The target was a DUF1542 domain-containing protein from Staphylococcus, and the sequence used may represent a single domain of it. Its binding site ran along a helical surface where aliphatic side chains lay among charged and polar ones.

Target sequence: MDQAKTTGNTEINNIQPEVVKKSLARQAIDEVAKVKKEKINQMLDATEEEKEAAKQKVDEEVIKAKNNINQATTNDGVNNAKTTGKNTIENIQPEVVKNQKQDKR

Starting minibinder, 86 residues: NQQQQQKKKIKLDLMLIQSDLTNILNDAIAILIMLVKKYDKAKKKKKNKKKKKKKIKKKIIILLIIIIIIKILKQIVQEIINSLSQ

Here is the predicted structure of the unmutated complex.
Amino acid sequence: MDQAKTTGNTEINNIQPEVVKKSLARQAIDEVAKVKKEKINQMLDATEEEKEAAKQKVDEEVIKAKNNINQATTNDGVNNAKTTGKNTIENIQPEVVKNQKQDKR
Amino acid sequence: NQQQQQKKKIKLDLMLIQSDLTNILNDAIAILIMLVKKYDKAKKKKKNKKKKKKKIKKKIIILLIIIIIIKILKQIVQEIINSLSQ
């Protein structure tokens, strides 16, 4: 993708900053996923099966978010993919059946 | 049914590992390209850059070894994923 490089001497010098920015964005996704899984584990009104299903959805969204980060071609694109991935992961909740949570609290 | 849920969990864990290995590999290749270009620049500039050129060459060799290890790991993980999909 040569048009992502700037003209002249700066094209080669931009490879390392792009790698670092994408790596940091992927690390941010991992941290959000870790925190979300901890919150899911601490939910009193969800069964272990409901918690496990939600954590698996977190893992699926991590893979998607990292793919979107990797495919971004601009710094703004990386930031947008990171933010979209973070929000998607943070909004994941177990699907809780209210009638079945009384004894596990 | 519970056996199918365990297989899905293991497969998803392996897919996360494979995704991370792919990302690390692509980053390592980009850094390798940068280091090779820096080595070529140091080779062309001045004879007094001997220590810098030697340092860059050592980094290139170490990174090549790391890339080979990551490729082997990715192949092993993919084979396990494929065995779970049958």

All structures and binding effects described here were computed, and none was tested by experiment.

The binder met the target with its first helix. At one end, binder Lys9, Leu12 and Leu16 faced the target's stretch from Glu52 to Ile63. In the middle, binder Asp20, Asn23 and Asp27 made polar contacts with target Lys66, Asn70 and Arg26, respectively. Farther along, binder Ile31, Met34 and Lys37 lay against target Val19, Gln16 and Ile12. Each mutant was made from, and compared with, the best binder so far, called the incumbent.

The first mutant combined p.Lys9His, p.Leu12Ile, p.Asn23Ile and p.Asp27Phe, and ranked far worse. It gave up side chains that had formed salt bridges with target Glu52 and Arg26 and a hydrogen bond to target Asn70. No reliable binding pose emerged, and the loss could not be assigned to any one mutation.

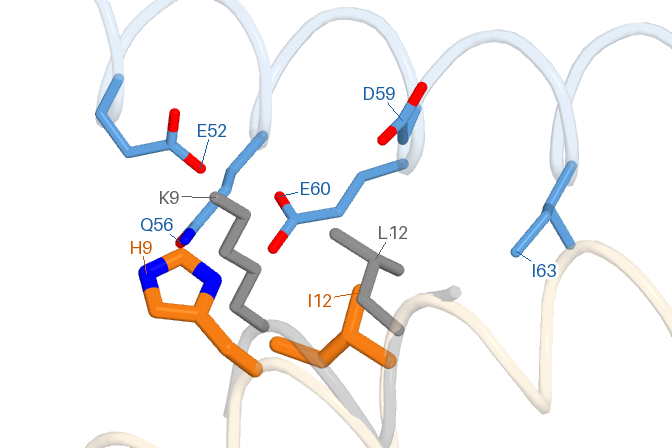
Mutations p.Leu12Ile and p.Lys9His are laid onto the earlier pose, with old side chains gray, new ones orange, and target Glu52, Gln56, Asp59, Glu60 and Ile63 blue. The close-ups each come from a single predicted structure, whose polar contacts are dashed; the text follows the consensus of the predictions, so the two can differ.

Together, p.Ser19Val, p.Met34Tyr and p.Lys37Leu gave a predicted gain, and this mutant became the incumbent. Binder Ser19 had only grazed target Lys66, whereas valine rested against both Lys66 and Ile63. Binder residue 34 shifted from target Gln16 to Ile15, and leucine at 37 kept the contact with target Ile12 without carrying a charge. Better hydrophobic matching probably helped, though no mutation was tested separately.

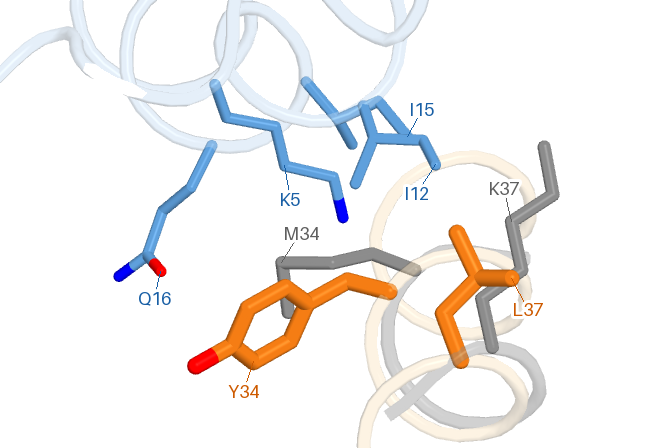
Mutations p.Lys37Leu and p.Met34Tyr are shown with target Lys5, Ile12, Ile15 and Gln16.

On its own, p.Lys9Met made the design far less likely to bind, by the model. Binder Lys9 had lain against target Glu52 and formed a salt bridge with it, and the mutant could not be placed with confidence. Methionine has a similar reach but no charge, which suggested that the charge was what mattered.

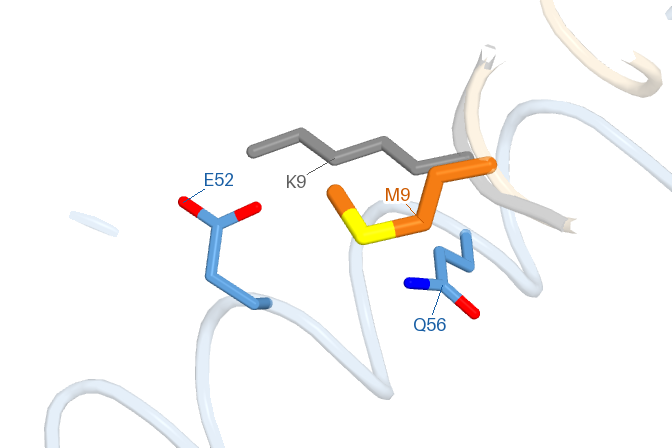
Mutation p.Lys9Met is shown with target Glu52 and Gln56.

For p.Lys8Gln, p.Leu12Arg and p.Asp20Trp, the predicted effect was strongly negative. Binder Leu12 had nestled against target Gln56, Asp59 and Glu60, while binder Asp20 had paired with target Lys66. Arginine might seem suited to such acidic neighbours, but disturbed packing or the missing salt bridge may have outweighed any attraction. The modeled complex was too uncertain to tell.

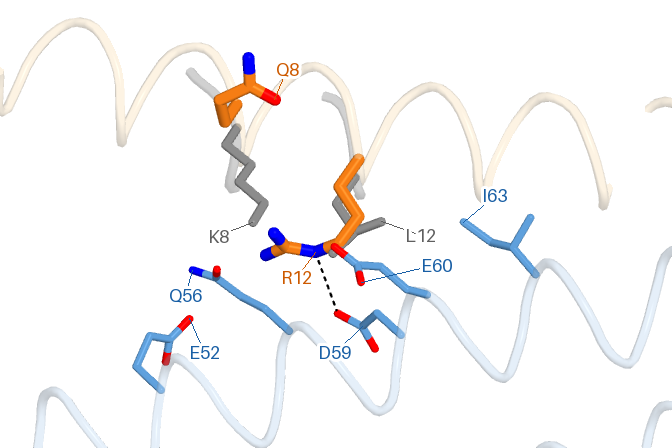
Mutations p.Leu12Arg and p.Lys8Gln appear with target Glu52, Gln56, Asp59, Glu60 and Ile63.

The single mutation p.Asp27Gln brought a large predicted loss. Binder Asp27 had touched target Val19 and formed a salt bridge with target Arg26. Glutamine is polar but longer and neutral, so it presumably could not replace that pairing, and the binder found no dependable position.

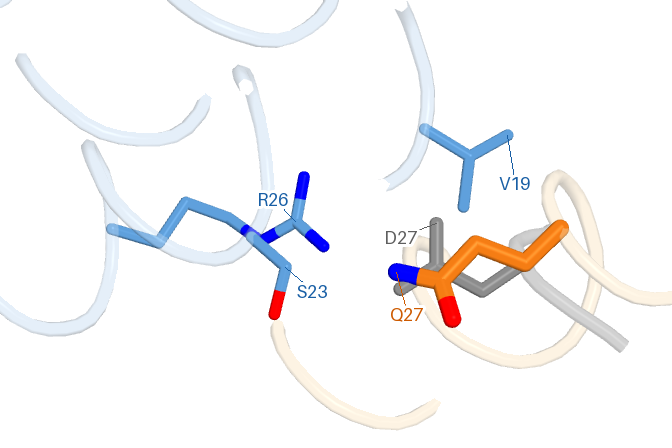
Mutation p.Asp27Gln appears with target Val19, Ser23 and Arg26.

A mutant carrying p.Asn23Asp, p.Ala30Val and p.Leu37Phe ranked about level with the incumbent, which was retained. The binder sat differently, however: its Asp23 formed salt bridges with target Lys82 and Lys86, its Val30 met target Lys21, and its Phe37 had no consistent partner. The tie therefore said little about how these side chains suited the original site.

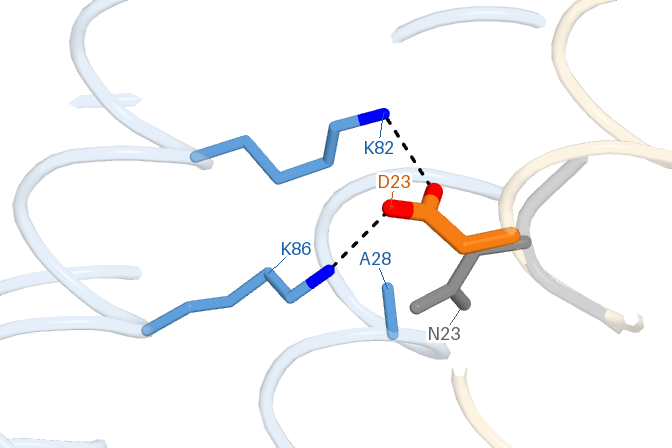
Mutation p.Asn23Asp is shown with target Ala28, Lys82 and Lys86, the old binder laid onto the new pose.

The combination of p.Leu16Phe, p.Asp20Lys, p.Asn23Ala and p.Asp27Asn was expected to reduce affinity. Phenylalanine kept the leucine's contacts with target Asp59, Val62 and Ile63, but the salt bridges to target Lys66 and Arg26 disappeared, as did the more distant one between binder Lys9 and target Glu52. New hydrogen bonds from binder Asn26 and the binder's Val19 backbone to target Asn70 apparently did not compensate.

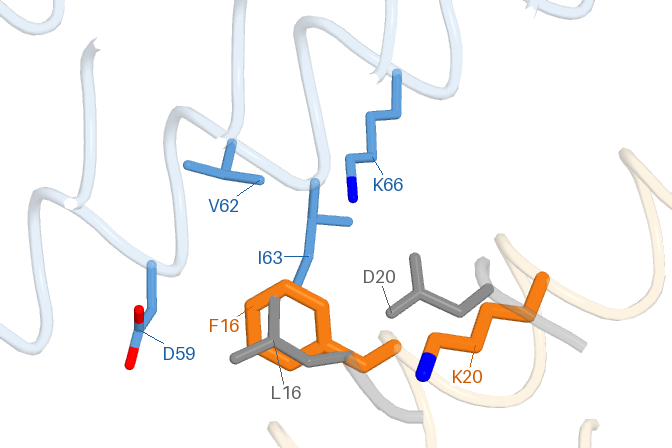
Mutations p.Leu16Phe and p.Asp20Lys are drawn with target Asp59, Val62, Ile63 and Lys66.

With p.Leu16Lys, p.Asp27Glu and p.Ile33Tyr, the design ranked far worse and lacked a credible pose. Lysine put a charge where leucine had covered target Val62 and Ile63, glutamate lengthened the partner of target Arg26, and tyrosine enlarged a residue that had rested on target Ile15. Any of these could have spoiled the fit.

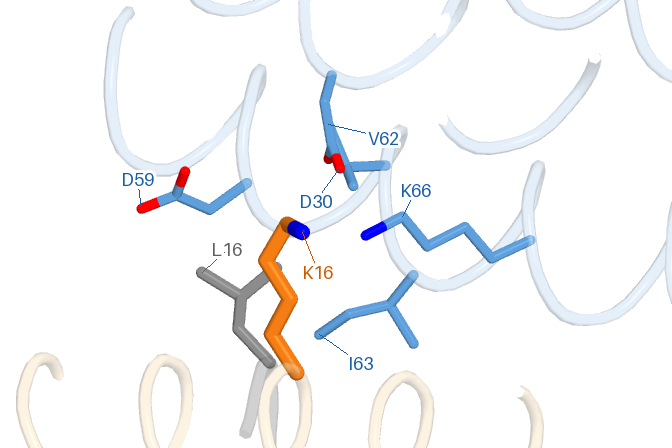
Mutation p.Leu16Lys is laid onto the earlier pose beside target Asp30, Asp59, Val62, Ile63 and Lys66.

Mutation p.Asp27Ala was expected to reduce affinity sharply. Alanine could not form a salt bridge with target Arg26, and the binder's placement became uncertain. Since a smaller residue fared as poorly as glutamine, the missing carboxylate was a likelier cause than crowding.

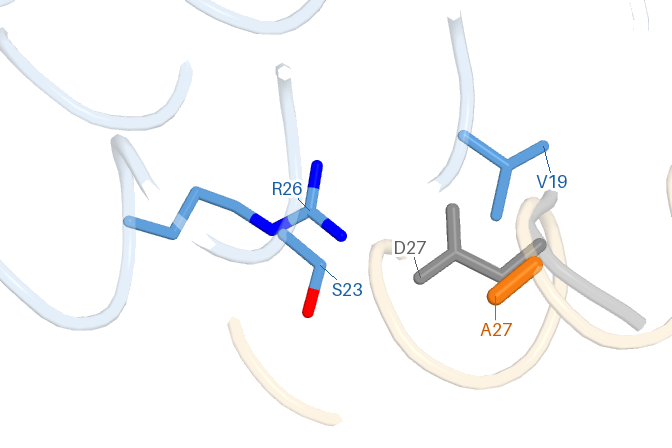
Mutation p.Asp27Ala is laid onto the earlier pose beside target Val19, Ser23 and Arg26.

Introducing p.Gln5Arg, p.Ala30Ile and p.Leu37Trp produced a predicted loss. Binder Ile30 gained packing against target Val19, and binder Arg5 only brushed target Glu49. Tryptophan, however, lost the leucine's contact with target Ile12, and the salt bridge from binder Lys9 to target Glu52 also went. These losses plausibly outweighed the added packing.

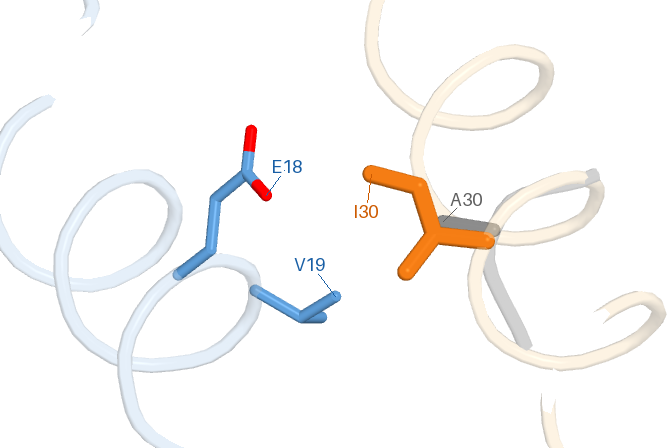
Mutation p.Ala30Ile is shown with target Glu18 and Val19, the old binder laid onto the new pose.

The p.Asn23Leu mutant was less likely to bind, by the model. Leucine lay against target Arg26 and Asn70, but its side chain could not make the asparagine's hydrogen bond. Binder Asp27 also lost its salt bridge with target Arg26, suggesting that a bulky nonpolar neighbour disturbed that pair.

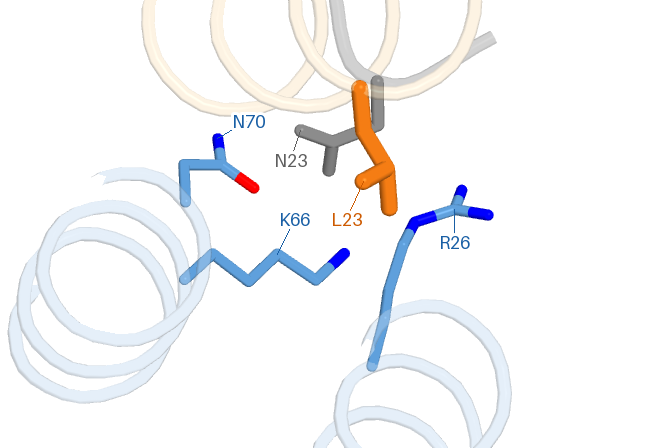
Mutation p.Asn23Leu is drawn with target Arg26, Lys66 and Asn70.

The set p.Lys8Val, p.Asp27Thr and p.Tyr34Val had a strongly negative predicted effect and gave no trustworthy complex. Given the single mutants at binder position 27, removing the charge that paired with target Arg26 may have been enough. Shortening the residue that had covered target Ile15 could have added to the damage.

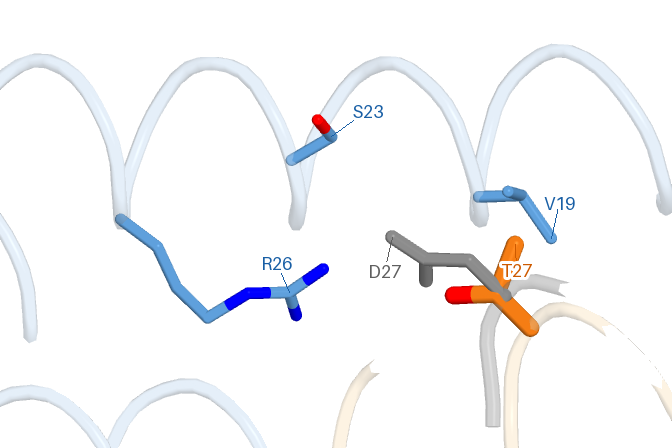
Mutation p.Asp27Thr is drawn with target Val19, Ser23 and Arg26.

Tested alone, p.Asn23Asp ranked worse. The aspartate stayed against target Arg26 and even formed a salt bridge with it, but the hydrogen bond to target Asn70 was lost. A further acid between binder Asp20 and Asp27 may also have cost more in repulsion and desolvation than the new pairing returned.

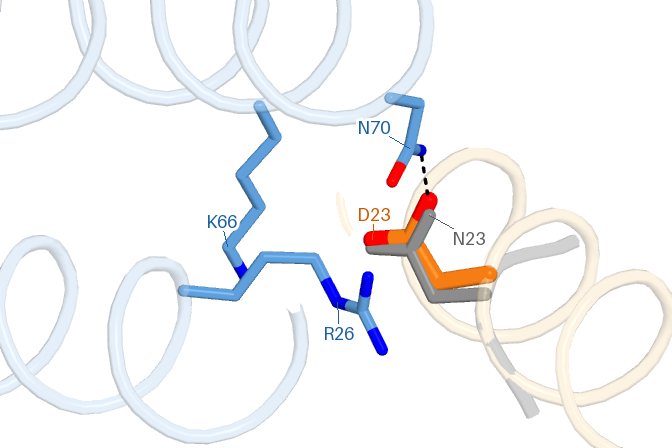
Mutation p.Asn23Asp appears with target Arg26, Lys66 and Asn70.

Combining p.Leu16Phe, p.Asp20Ser, p.Ala30Arg and p.Leu37Val led to a large predicted loss. Serine removed the charge facing target Lys66, and arginine added a long, charged side chain near target Ile15 and Val19. Both replaced leucines had also made hydrophobic contacts. Without a well-defined pose, these possible causes could not be separated.

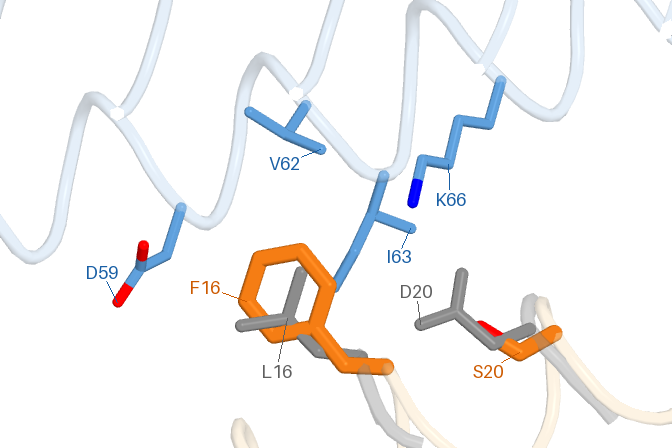
Mutations p.Leu16Phe and p.Asp20Ser are shown with target Asp59, Val62, Ile63 and Lys66.

With p.Leu12Phe alone, the model judged binding far less likely and settled on no clear arrangement. Leucine had fitted against target Gln56, Asp59 and Glu60, whose side chains offer nonpolar carbons beneath their polar tips. Phenylalanine is also hydrophobic, so the size or shape of its rigid ring was the probable problem.

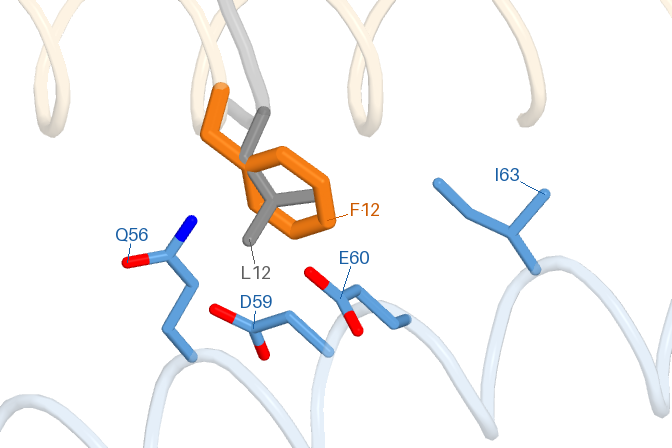
Mutation p.Leu12Phe is shown with target Gln56, Asp59, Glu60 and Ile63.

For p.Ile24Ala, the predicted effect was positive, and the mutant became the incumbent. Neither isoleucine nor alanine touched the target consistently, so the contacts did not explain the gain. Alanine favors helices and might have steadied the binding helix, but that remained conjecture.

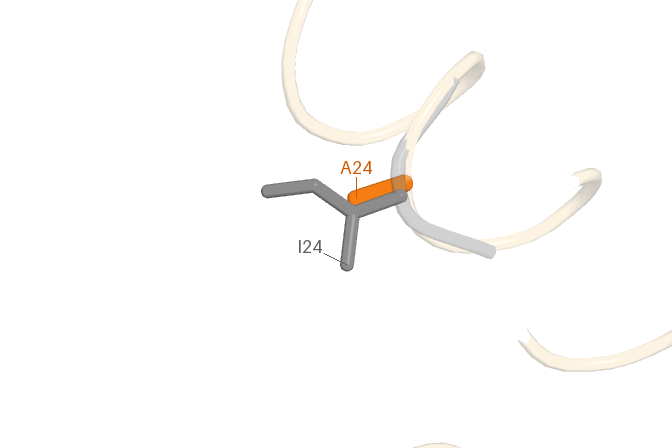
Mutation p.Ile24Ala is shown with no target residue near enough to draw.

The p.Leu16Trp mutant ranked far worse. Binder Leu16 had sat against target Asp59, Val62 and Ile63, and with tryptophan no convincing pose was found. Phenylalanine had kept those contacts in one earlier mutant, so the still larger indole may have exceeded the available room.

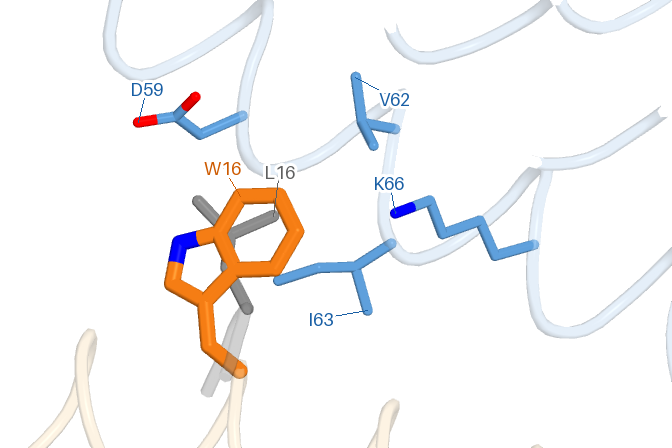
Mutation p.Leu16Trp appears with target Asp59, Val62, Ile63 and Lys66.

Jointly, p.Met15Val, p.Asn23Gly, p.Tyr34Met and p.Lys41Leu were expected to enhance affinity, and they were kept. Binder residue 41 traded a hydrogen bond to target Asn9 for packing against target Ile12, which binder Lys38 now also reached. Binder Val15 and Met34 preserved contacts with target Ile63 and Ile15, while binder Gly23 scarcely met the target. The binder's Val19 left target Ile63 but gained a backbone hydrogen bond to target Asn70, and its Asp20 now lay against target Lys66. Nonpolar cover of target Ile12 and a closer fit in the middle may both have contributed, though no mutation was isolated.

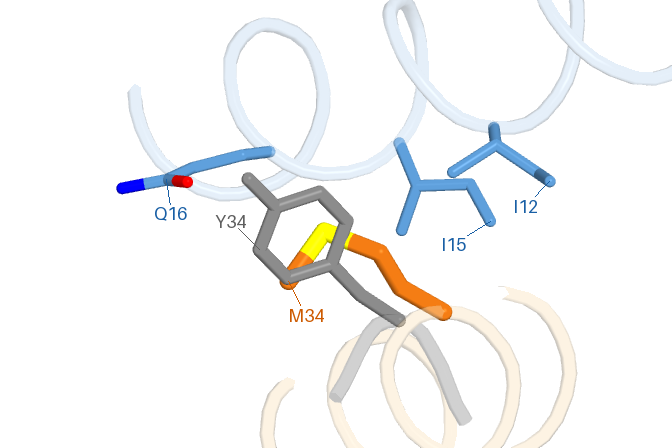
Mutation p.Tyr34Met is drawn with target Ile12, Ile15 and Gln16.

That mutant was the best design overall, ranking far better than the start, with a confidently predicted interface. It carried p.Met15Val, p.Ser19Val, p.Asn23Gly, p.Ile24Ala, p.Lys37Leu and p.Lys41Leu, while position 34 had returned to methionine.

Final sequence: NQQQQQKKKIKLDLVLIQVDLTGALNDAIAILIMLVLKYDLAKKKKKNKKKKKKKIKKKIIILLIIIIIIKILKQIVQEIINSLSQ

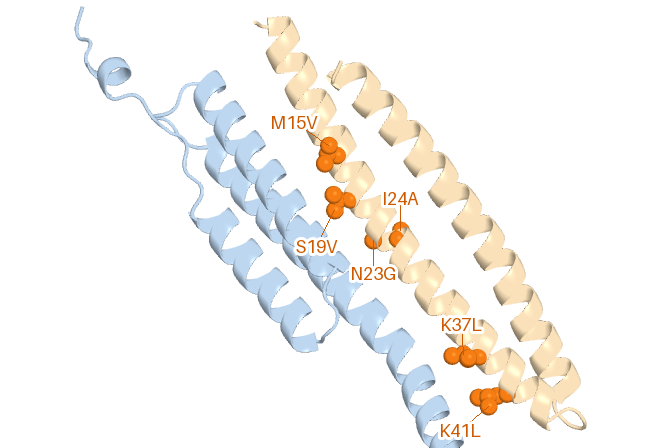
The whole final complex is shown with the target pale blue, the binder pale orange, and side chains that differ from the start as orange spheres.

Overall, the predictions favored a helix that combined specific charge pairs with moderately sized nonpolar side chains. The best-supported pairs were binder Lys9 with target Glu52 and binder Asp27 with target Arg26. Binder Asp20 paired with target Lys66, although it was only ever changed alongside other residues. Leucine was preferred at binder position 12, against target Gln56 and Glu60, and at binder position 16, against target Asp59, Val62 and Ile63. On the evidence of combined mutants, the binder was also well served by valine at 15 and 19, glycine at 23, methionine or tyrosine at 34 over target Ile15, and leucine at 37 and 41 over target Ile12. Alanine at binder position 24 helped without a direct contact. The predictions argued against neutralizing binder position 9 or 27, placing aromatic rings at 12 or 16, and putting leucine or aspartate at 23.